Target, 6,7-dimethyl-8-ribityllumazine synthase from Xanthomonas oryzae pv. oryzae: MTHYEGDLRPPTARFAIIASRWNARITDVLVAGARQSLAGNGIGEDAIDVIRVPGAWEIPVAANRVAQSGQHGAIIALGCVIRGDTRHYEHVADLCAEGLMSVQLQTGVPVLNGVLAVERVEDAEARAGGSHGNKGEECALAALELVNLMELLP

Starting design, an 83-residue minibinder: SLKGLNPAQQTARAINYFKIVGEVMQESGGSKKEVVEFLKYLFDNYRADGKNVDKKDFEEFLAAFKVQYDKDEAASGVSPSNQ

This is the structural model for those sequences.
């Protein structure tokens, strides 16, 4: 029996962070968390690309372009969609997630989904440096592990 | 997880985290007041290893951040005419 598990050693790969500007106070903290996790595990700033897009709806098309370039070992998607009276936030969040899944399966480039979909801003704050940690940090750690795992798989 | 960092390394990691947040908010157009207020909120709510970052270390960071904020704004040449 062969056991495969990725570690957190710094791969030689580049990482792309694609972050929406909508709800910037939340998404900026997610970006910082992701950058800190990558830096803390030995990824230099020169190996990190940060791409800003208007909202979560635009993340999949940017991720597709980045993945198609073949320049990155993983993509970290960061966003925040908050329920509003006139917006179908579940619709945006669900289609964003479906688009990101499609990108990673079609290209073989891991895409970590850190797009928060919440009913209240307090729930997003809790996951952007609050009581539930930082989702951007979690996604970046998963990206490191997954890049290293993919190098081991047959 | 901090992967076995000693207390000094944990403090440096936390301070670097606050620095990155401040930099990202500044790049996104946050005013000095808005960014400083948020960094204080973040320090008060830091949970990863907040016990290892005492108030003195945070206040030293914040003072240095304010100075660097002003330098960055001056070097960019993008001064709001409505300050």

The site centred on a target helix carrying small residues (Val29, Ala32, Gly33) between polar and charged ones (Arg25, Asp28, Arg35, Gln36). The binder's first helix laid Tyr17, Ile20 and Val21 over target Ala32, while its Arg13 and Glu23 formed salt bridges with target Glu137 and Arg35, respectively. Its second helix reached target Arg25, Val29 and the Gly129 loop. All structures and binding outcomes here were predictions, with no affinity measurements behind them. Each mutant was made from, and compared with, the best design so far, called the reference.

Tyr17Thr made the starting design a poorer predicted binder. The tyrosine had covered target Ala32, Gly33 and Gln36 and hydrogen-bonded to Asn134, whereas the mutant could not be placed reliably. A β-branched threonine, which tends to be unfavorable in helices, may have suited this spot badly.

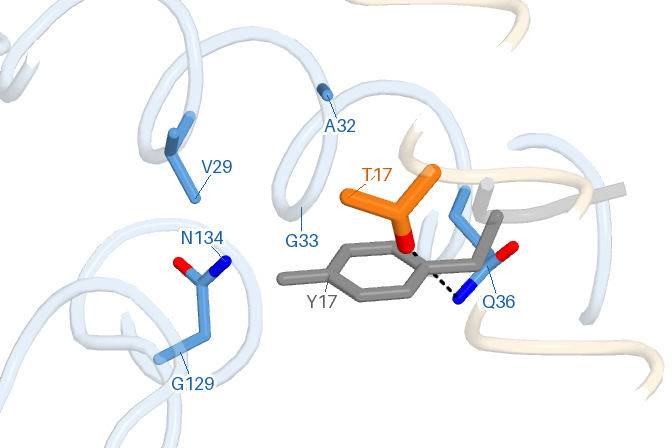
Tyr17Thr, with the old side chain in gray, the new one in orange, and target residues including Ala32, Gly33, Gln36 and Asn134 in blue. Only one of the repeated predictions is pictured each time, with dashes for its possible hydrogen bonds; the discussion ignores those that don't recur across predictions.

Lys3Tyr + Asn45His was about as likely to bind as the reference, by the model, and was not kept. Binder Lys3, in a loop, had no lasting contact, and Asn45 only grazed target Gly129 and Gly130, so there was probably little to lose. The mutant's own placement was uncertain.

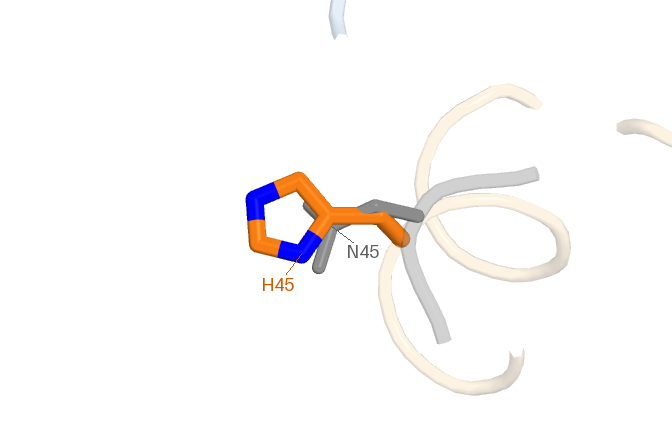
Asn45His, with no target residue near enough to be drawn.

Ser28Arg gave a far better predicted binder and became the reference. Serine had hydrogen-bonded to target Asp28; arginine lay against that residue and formed a salt bridge, apparently outweighing the nearby positive charge of target Arg52. Binder Val24 also gained contact with target Val31, binder Met25 with target Asp28, and binder Glu27 with target Arg35, although binder Asn16 lost its hydrogen bond to target Gln36.

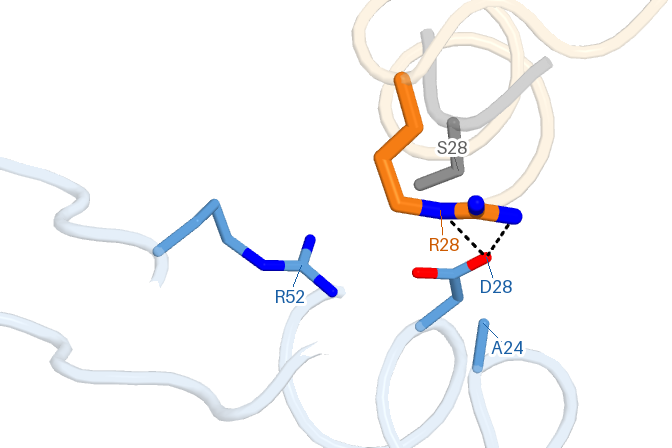
Ser28Arg beside target Ala24, Asp28 and Arg52.

Asn16Asp + Tyr17Gln + Val24Trp was far less likely to bind, by the model. Binder Asn16 had been marginal, but Tyr17 had rested on target Val29 and Ala32, and binder Val24 on target Asp28, Val31 and Arg35. No dependable pose emerged. Tryptophan may have been too large for the valine's space, though its effect was not isolated.

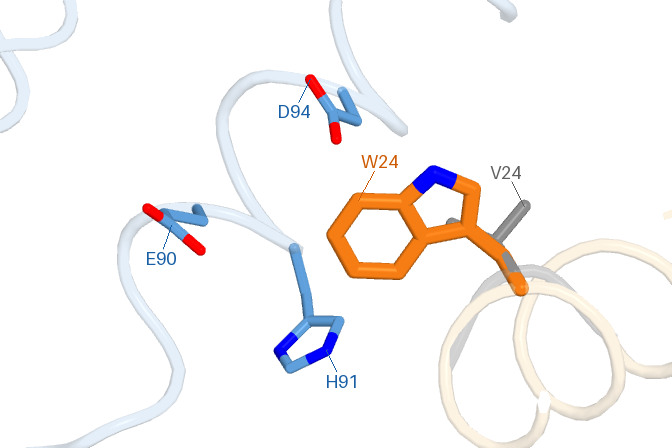
Val24Trp near target Glu90, His91 and Asp94, with the old binder laid onto the new pose.

With Tyr17Phe + Phe38His, predicted binding was about unchanged, and the reference stayed. Phenylalanine kept the contacts with target Val29 and Ala32, suggesting that the tyrosine hydroxyl was dispensable. Binder His38 gave up packing on target Val29 but stayed against Arg25 and added hydrogen bonds to it, perhaps an even trade.

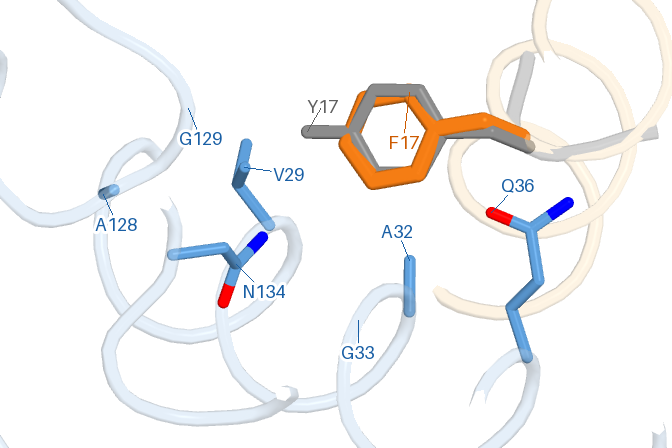
Tyr17Phe among target Val29, Ala32, Gly33 and Asn134.

Tyr17Leu + Ile20Leu was a far poorer predicted binder. The two original residues had shared target Ala32, with the isoleucine also meeting Arg35 and Gln36, and the mutant had no trustworthy placement. Both replacements were hydrophobic, so shape seemed to matter here, but neither could be blamed alone.

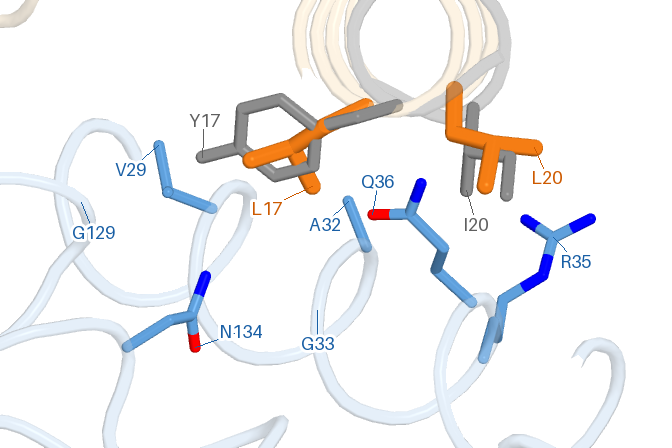
Tyr17Leu + Ile20Leu with target Val29, Ala32, Arg35 and Gln36.

Tyr17Gly + Arg28Ala came out roughly level with the reference as a predicted binder and was not carried forward. Glycine only brushed target Ala32 and Gln36, and alanine scarcely reached target Arg52. Both the ring packing and the salt bridge to target Asp28 were gone, so the contacts did not explain this result.

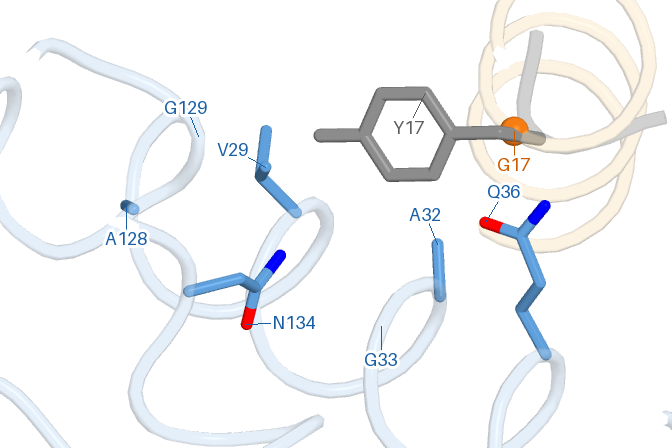
Tyr17Gly facing target Val29, Ala32, Gly33 and Gln36.

Arg13Lys + Tyr17His + Val24Ile left the design much less likely to bind, by the model. The substitutions altered the partner of target Glu137, the ring over target Val29 and Ala32, and the valine against target Val31, and the resulting pose was unreliable. A more polar ring or extra bulk at binder position 24 could have been responsible.

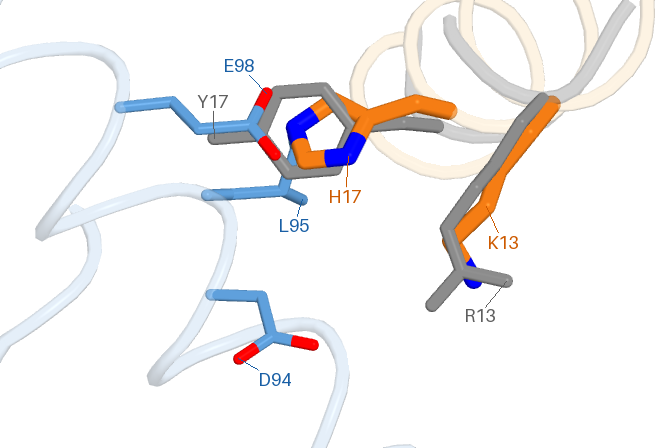
Tyr17His and Arg13Lys near target Asp94, Leu95 and Glu98, with the old binder superposed on the new pose.

Arg13Lys alone was a comparable predicted binder and did not replace the reference. Lysine preserved both the backbone hydrogen bond with target Gln36 and the salt bridge to Glu137, and added packing against Gln36. The preceding mutant's decline therefore probably came from its other substitutions or from the combination.

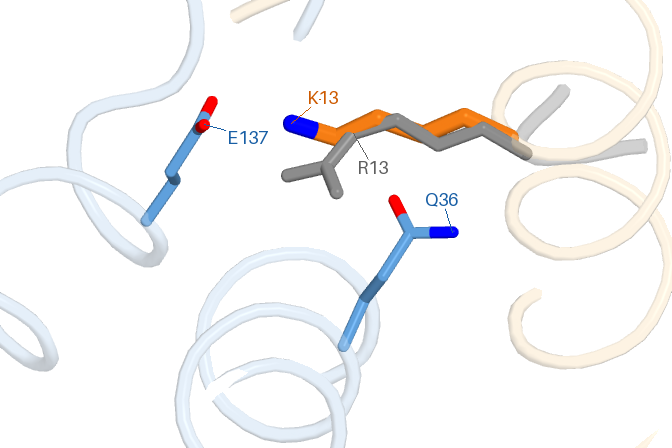
Arg13Lys next to target Gln36 and Glu137.

Tyr17Phe + Asn45Arg was far more likely to bind, by the model, and became the reference, with Ser28Arg retained. The phenyl ring covered target Gly33 as well as Val29 and Ala32. Where asparagine had made no stable contact, the longer arginine hydrogen-bonded to the backbone of target Glu125. Tyr17Phe had been neutral alongside Phe38His, which hinted at a role for the arginine without separating the two.

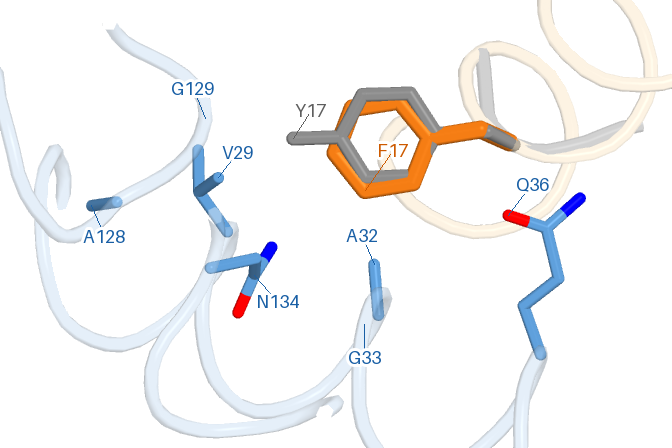
Tyr17Phe with target Val29, Ala32, Gly33 and Gly129.

Phe17Asn + Val24Glu + Arg28Ile produced a much poorer predicted binder. It removed the ring over target Ala32 and the positive partner of target Asp28, and no reliable pose was found. Putting a carboxylate where valine had touched that same aspartate may have added repulsion.

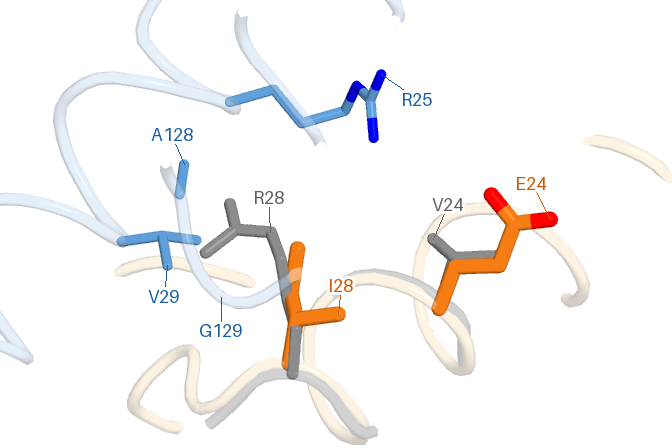
Arg28Ile and Val24Glu near target Arg25, Val29, Ala128 and Gly129, with the old binder overlaid on the new pose.

Arg13Lys + Phe17Leu + Val24Thr was about equally likely to bind, by the model, so the reference stood. Lysine kept the salt bridge to target Glu137, and leucine leaned on target Ala32 and Gln36. Threonine, close to valine in shape, still met target Asp28 and Val31 and hydrogen-bonded to Arg35. Tolerance of binder Leu17 here cast suspicion on Ile20Leu in the earlier pair, although the backgrounds differed.

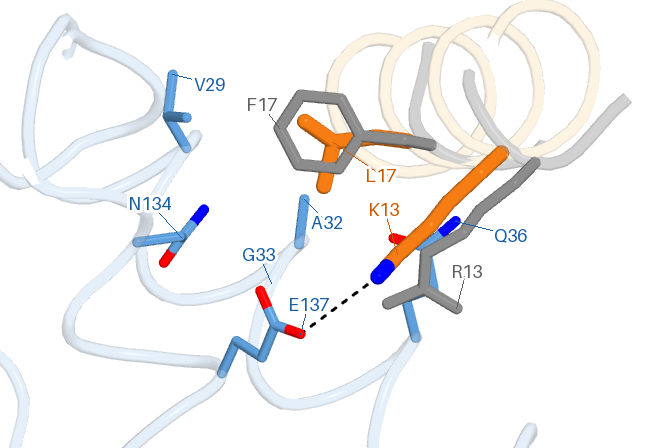
Phe17Leu and Arg13Lys with target Val29, Ala32, Gln36 and Glu137.

Ile20Ser + Glu27Asp made a far poorer predicted binder. Isoleucine had spanned target Ala32, Arg35 and Gln36, and glutamate had formed a salt bridge with that arginine; both shorter replacements hardly reached the surface. Binder Arg13 also lost its hold on target Gln36. Thinner contact around target Arg35 was a plausible cause, with either substitution potentially contributing.

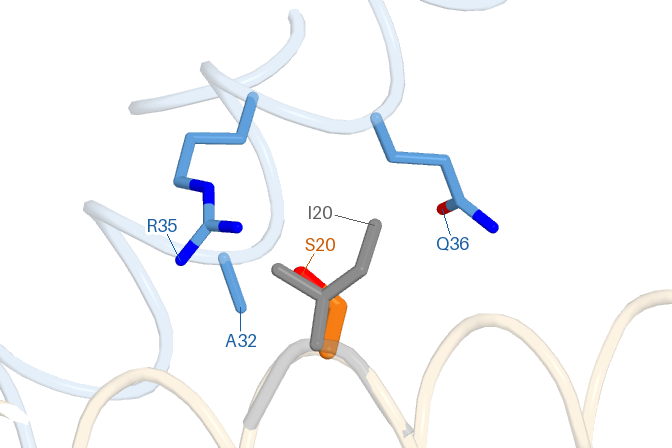
Ile20Ser opposite target Ala32, Arg35 and Gln36.

After Arg28Tyr + Arg45Tyr, the design was far less likely to bind, by the model. The arginines had engaged target Asp28 and the backbone of Glu125, and the mutant could not be positioned with confidence. Rigid, neutral rings were probably poor stand-ins for flexible, charged hydrogen-bond donors at one or both positions.

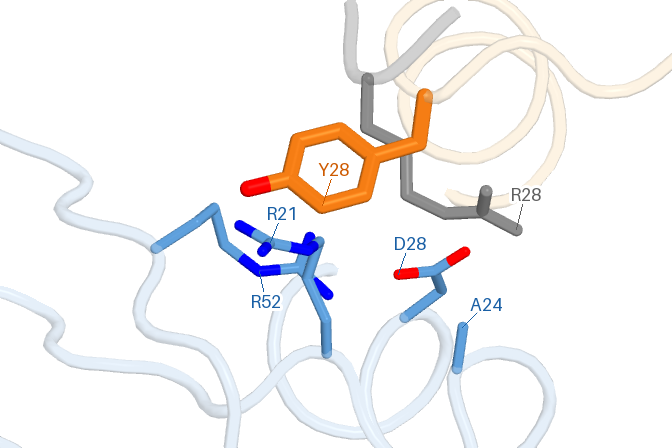
Arg28Tyr among target Arg21, Ala24, Asp28 and Arg52.

Lys51Leu was neither a better nor a poorer predicted binder to any clear degree, and was not kept. This loop lysine had hydrogen-bonded to the backbone of target Gly129, while leucine made no persistent contact. That bond may have been worth little, or was offset by a new one from binder Arg45 to the backbone of target Ala128.

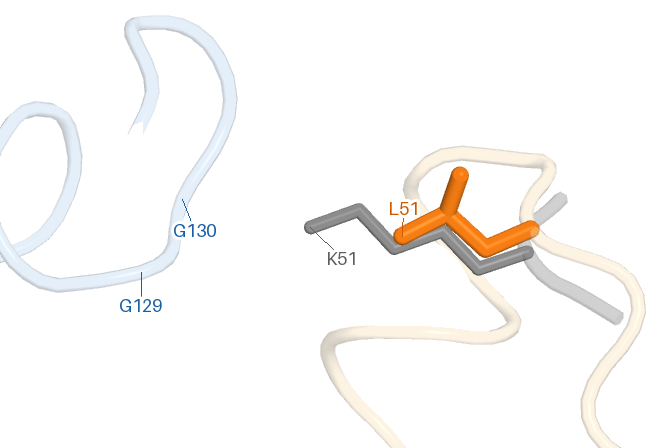
Lys51Leu by target Gly129 and Gly130.

Val24Tyr + Arg45Asn yielded a much poorer predicted binder. It removed the arginine that had reached target Glu125 and put a large ring where valine had fitted against target Asp28, Val31 and Arg35. As with the mutant containing Val24Trp, the pose was uncertain, and crowding was one possible explanation.

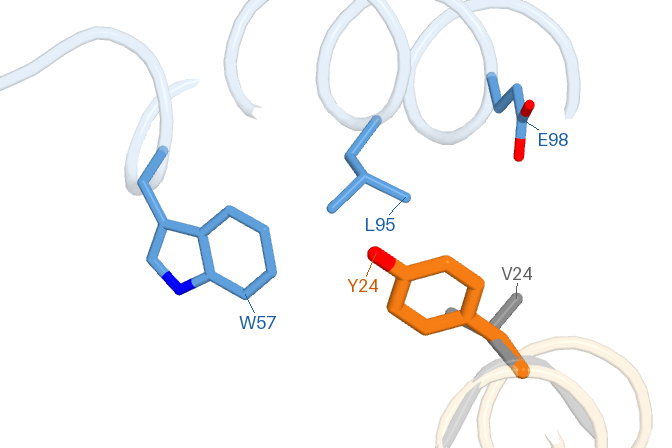
Val24Tyr near target Trp57, Leu95 and Glu98, with the old binder laid onto the new pose.

Arg45Leu was less likely to bind, by the model. Leucine could not supply the side-chain hydrogen bond to the backbone of target Glu125 and found no stable contact of its own. This single substitution supported a contribution from binder Arg45, probably through its reach and polar tip.

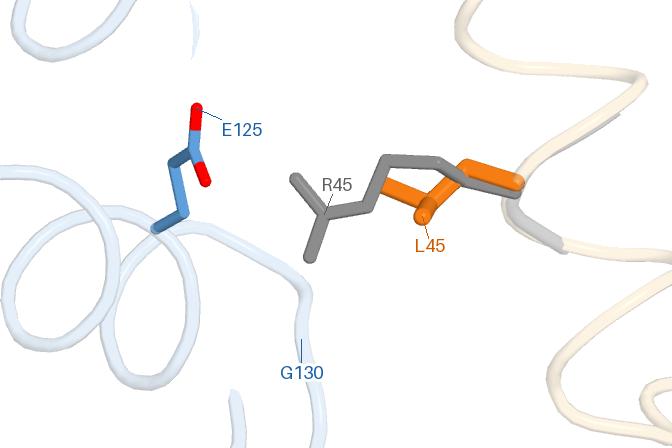
Arg45Leu with target Glu125 and Gly130.

Arg13Tyr + Ala14Ile + Ile15Leu was a better predicted binder and became the reference. Tyrosine retained the packing and backbone hydrogen bond with target Gln36 but gave up the salt bridge to Glu137. Binder positions 14 and 15 had no regular target contact before or after, while binder Tyr46 gained packing and a hydrogen bond at target Gly129. A subtle reseating of the helices may have helped, but no single substitution could be credited.

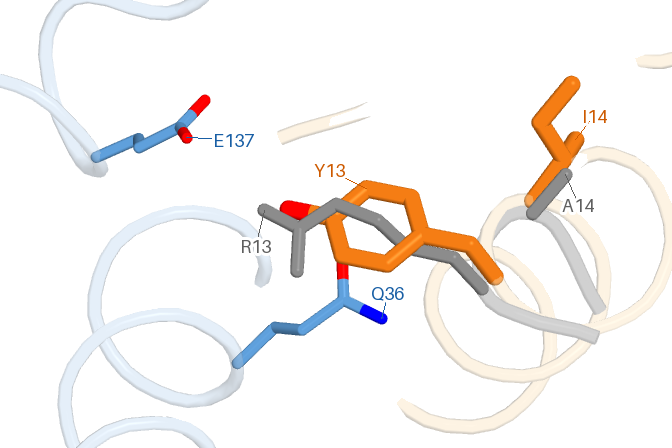
Arg13Tyr and Ala14Ile near target Gln36 and Glu137.

That mutant was the best overall and a far better predicted binder than the start, carrying Arg13Tyr + Ala14Ile + Ile15Leu + Tyr17Phe + Ser28Arg + Asn45Arg.

Final design: SLKGLNPAQQTAYILNFFKIVGEVMQERGGSKKEVVEFLKYLFDRYRADGKNVDKKDFEEFLAAFKVQYDKDEAASGVSPSNQ

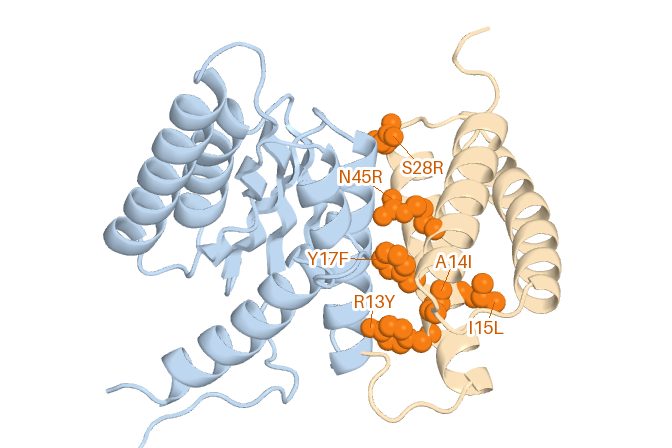
The whole final complex, with the target in pale blue, the binder in pale orange and side chains that differ from the start as orange spheres.

Overall, the predictions favored a binder helix with a hydrophobic face, made of Phe17, Ile20, Val21 and Val24, centred on target Ala32. Complementary charges bordered it: binder Glu23 and Glu27 for target Arg35, and binder Arg28 for target Asp28. That arginine gave a large predicted gain alone, although one mutant lacking both it and the ring at position 17 held level. Binder position 13 met target Gln36 and did not need a positive charge.

On the binder's second helix, the favored design set Phe38 and Leu42 against target Val29, and used its Tyr41 and Tyr46 to hydrogen-bond to target Glu125 and Gly129. Arginine was preferred to leucine at binder position 45, though it was not among the final design's contacts. The predictions argued against threonine at binder position 17 and, on the weaker evidence of combined substitutions, against replacing Ile20, shortening Glu27, exchanging both Arg28 and Arg45 for tyrosine, or putting a bulky or acidic side chain at position 24.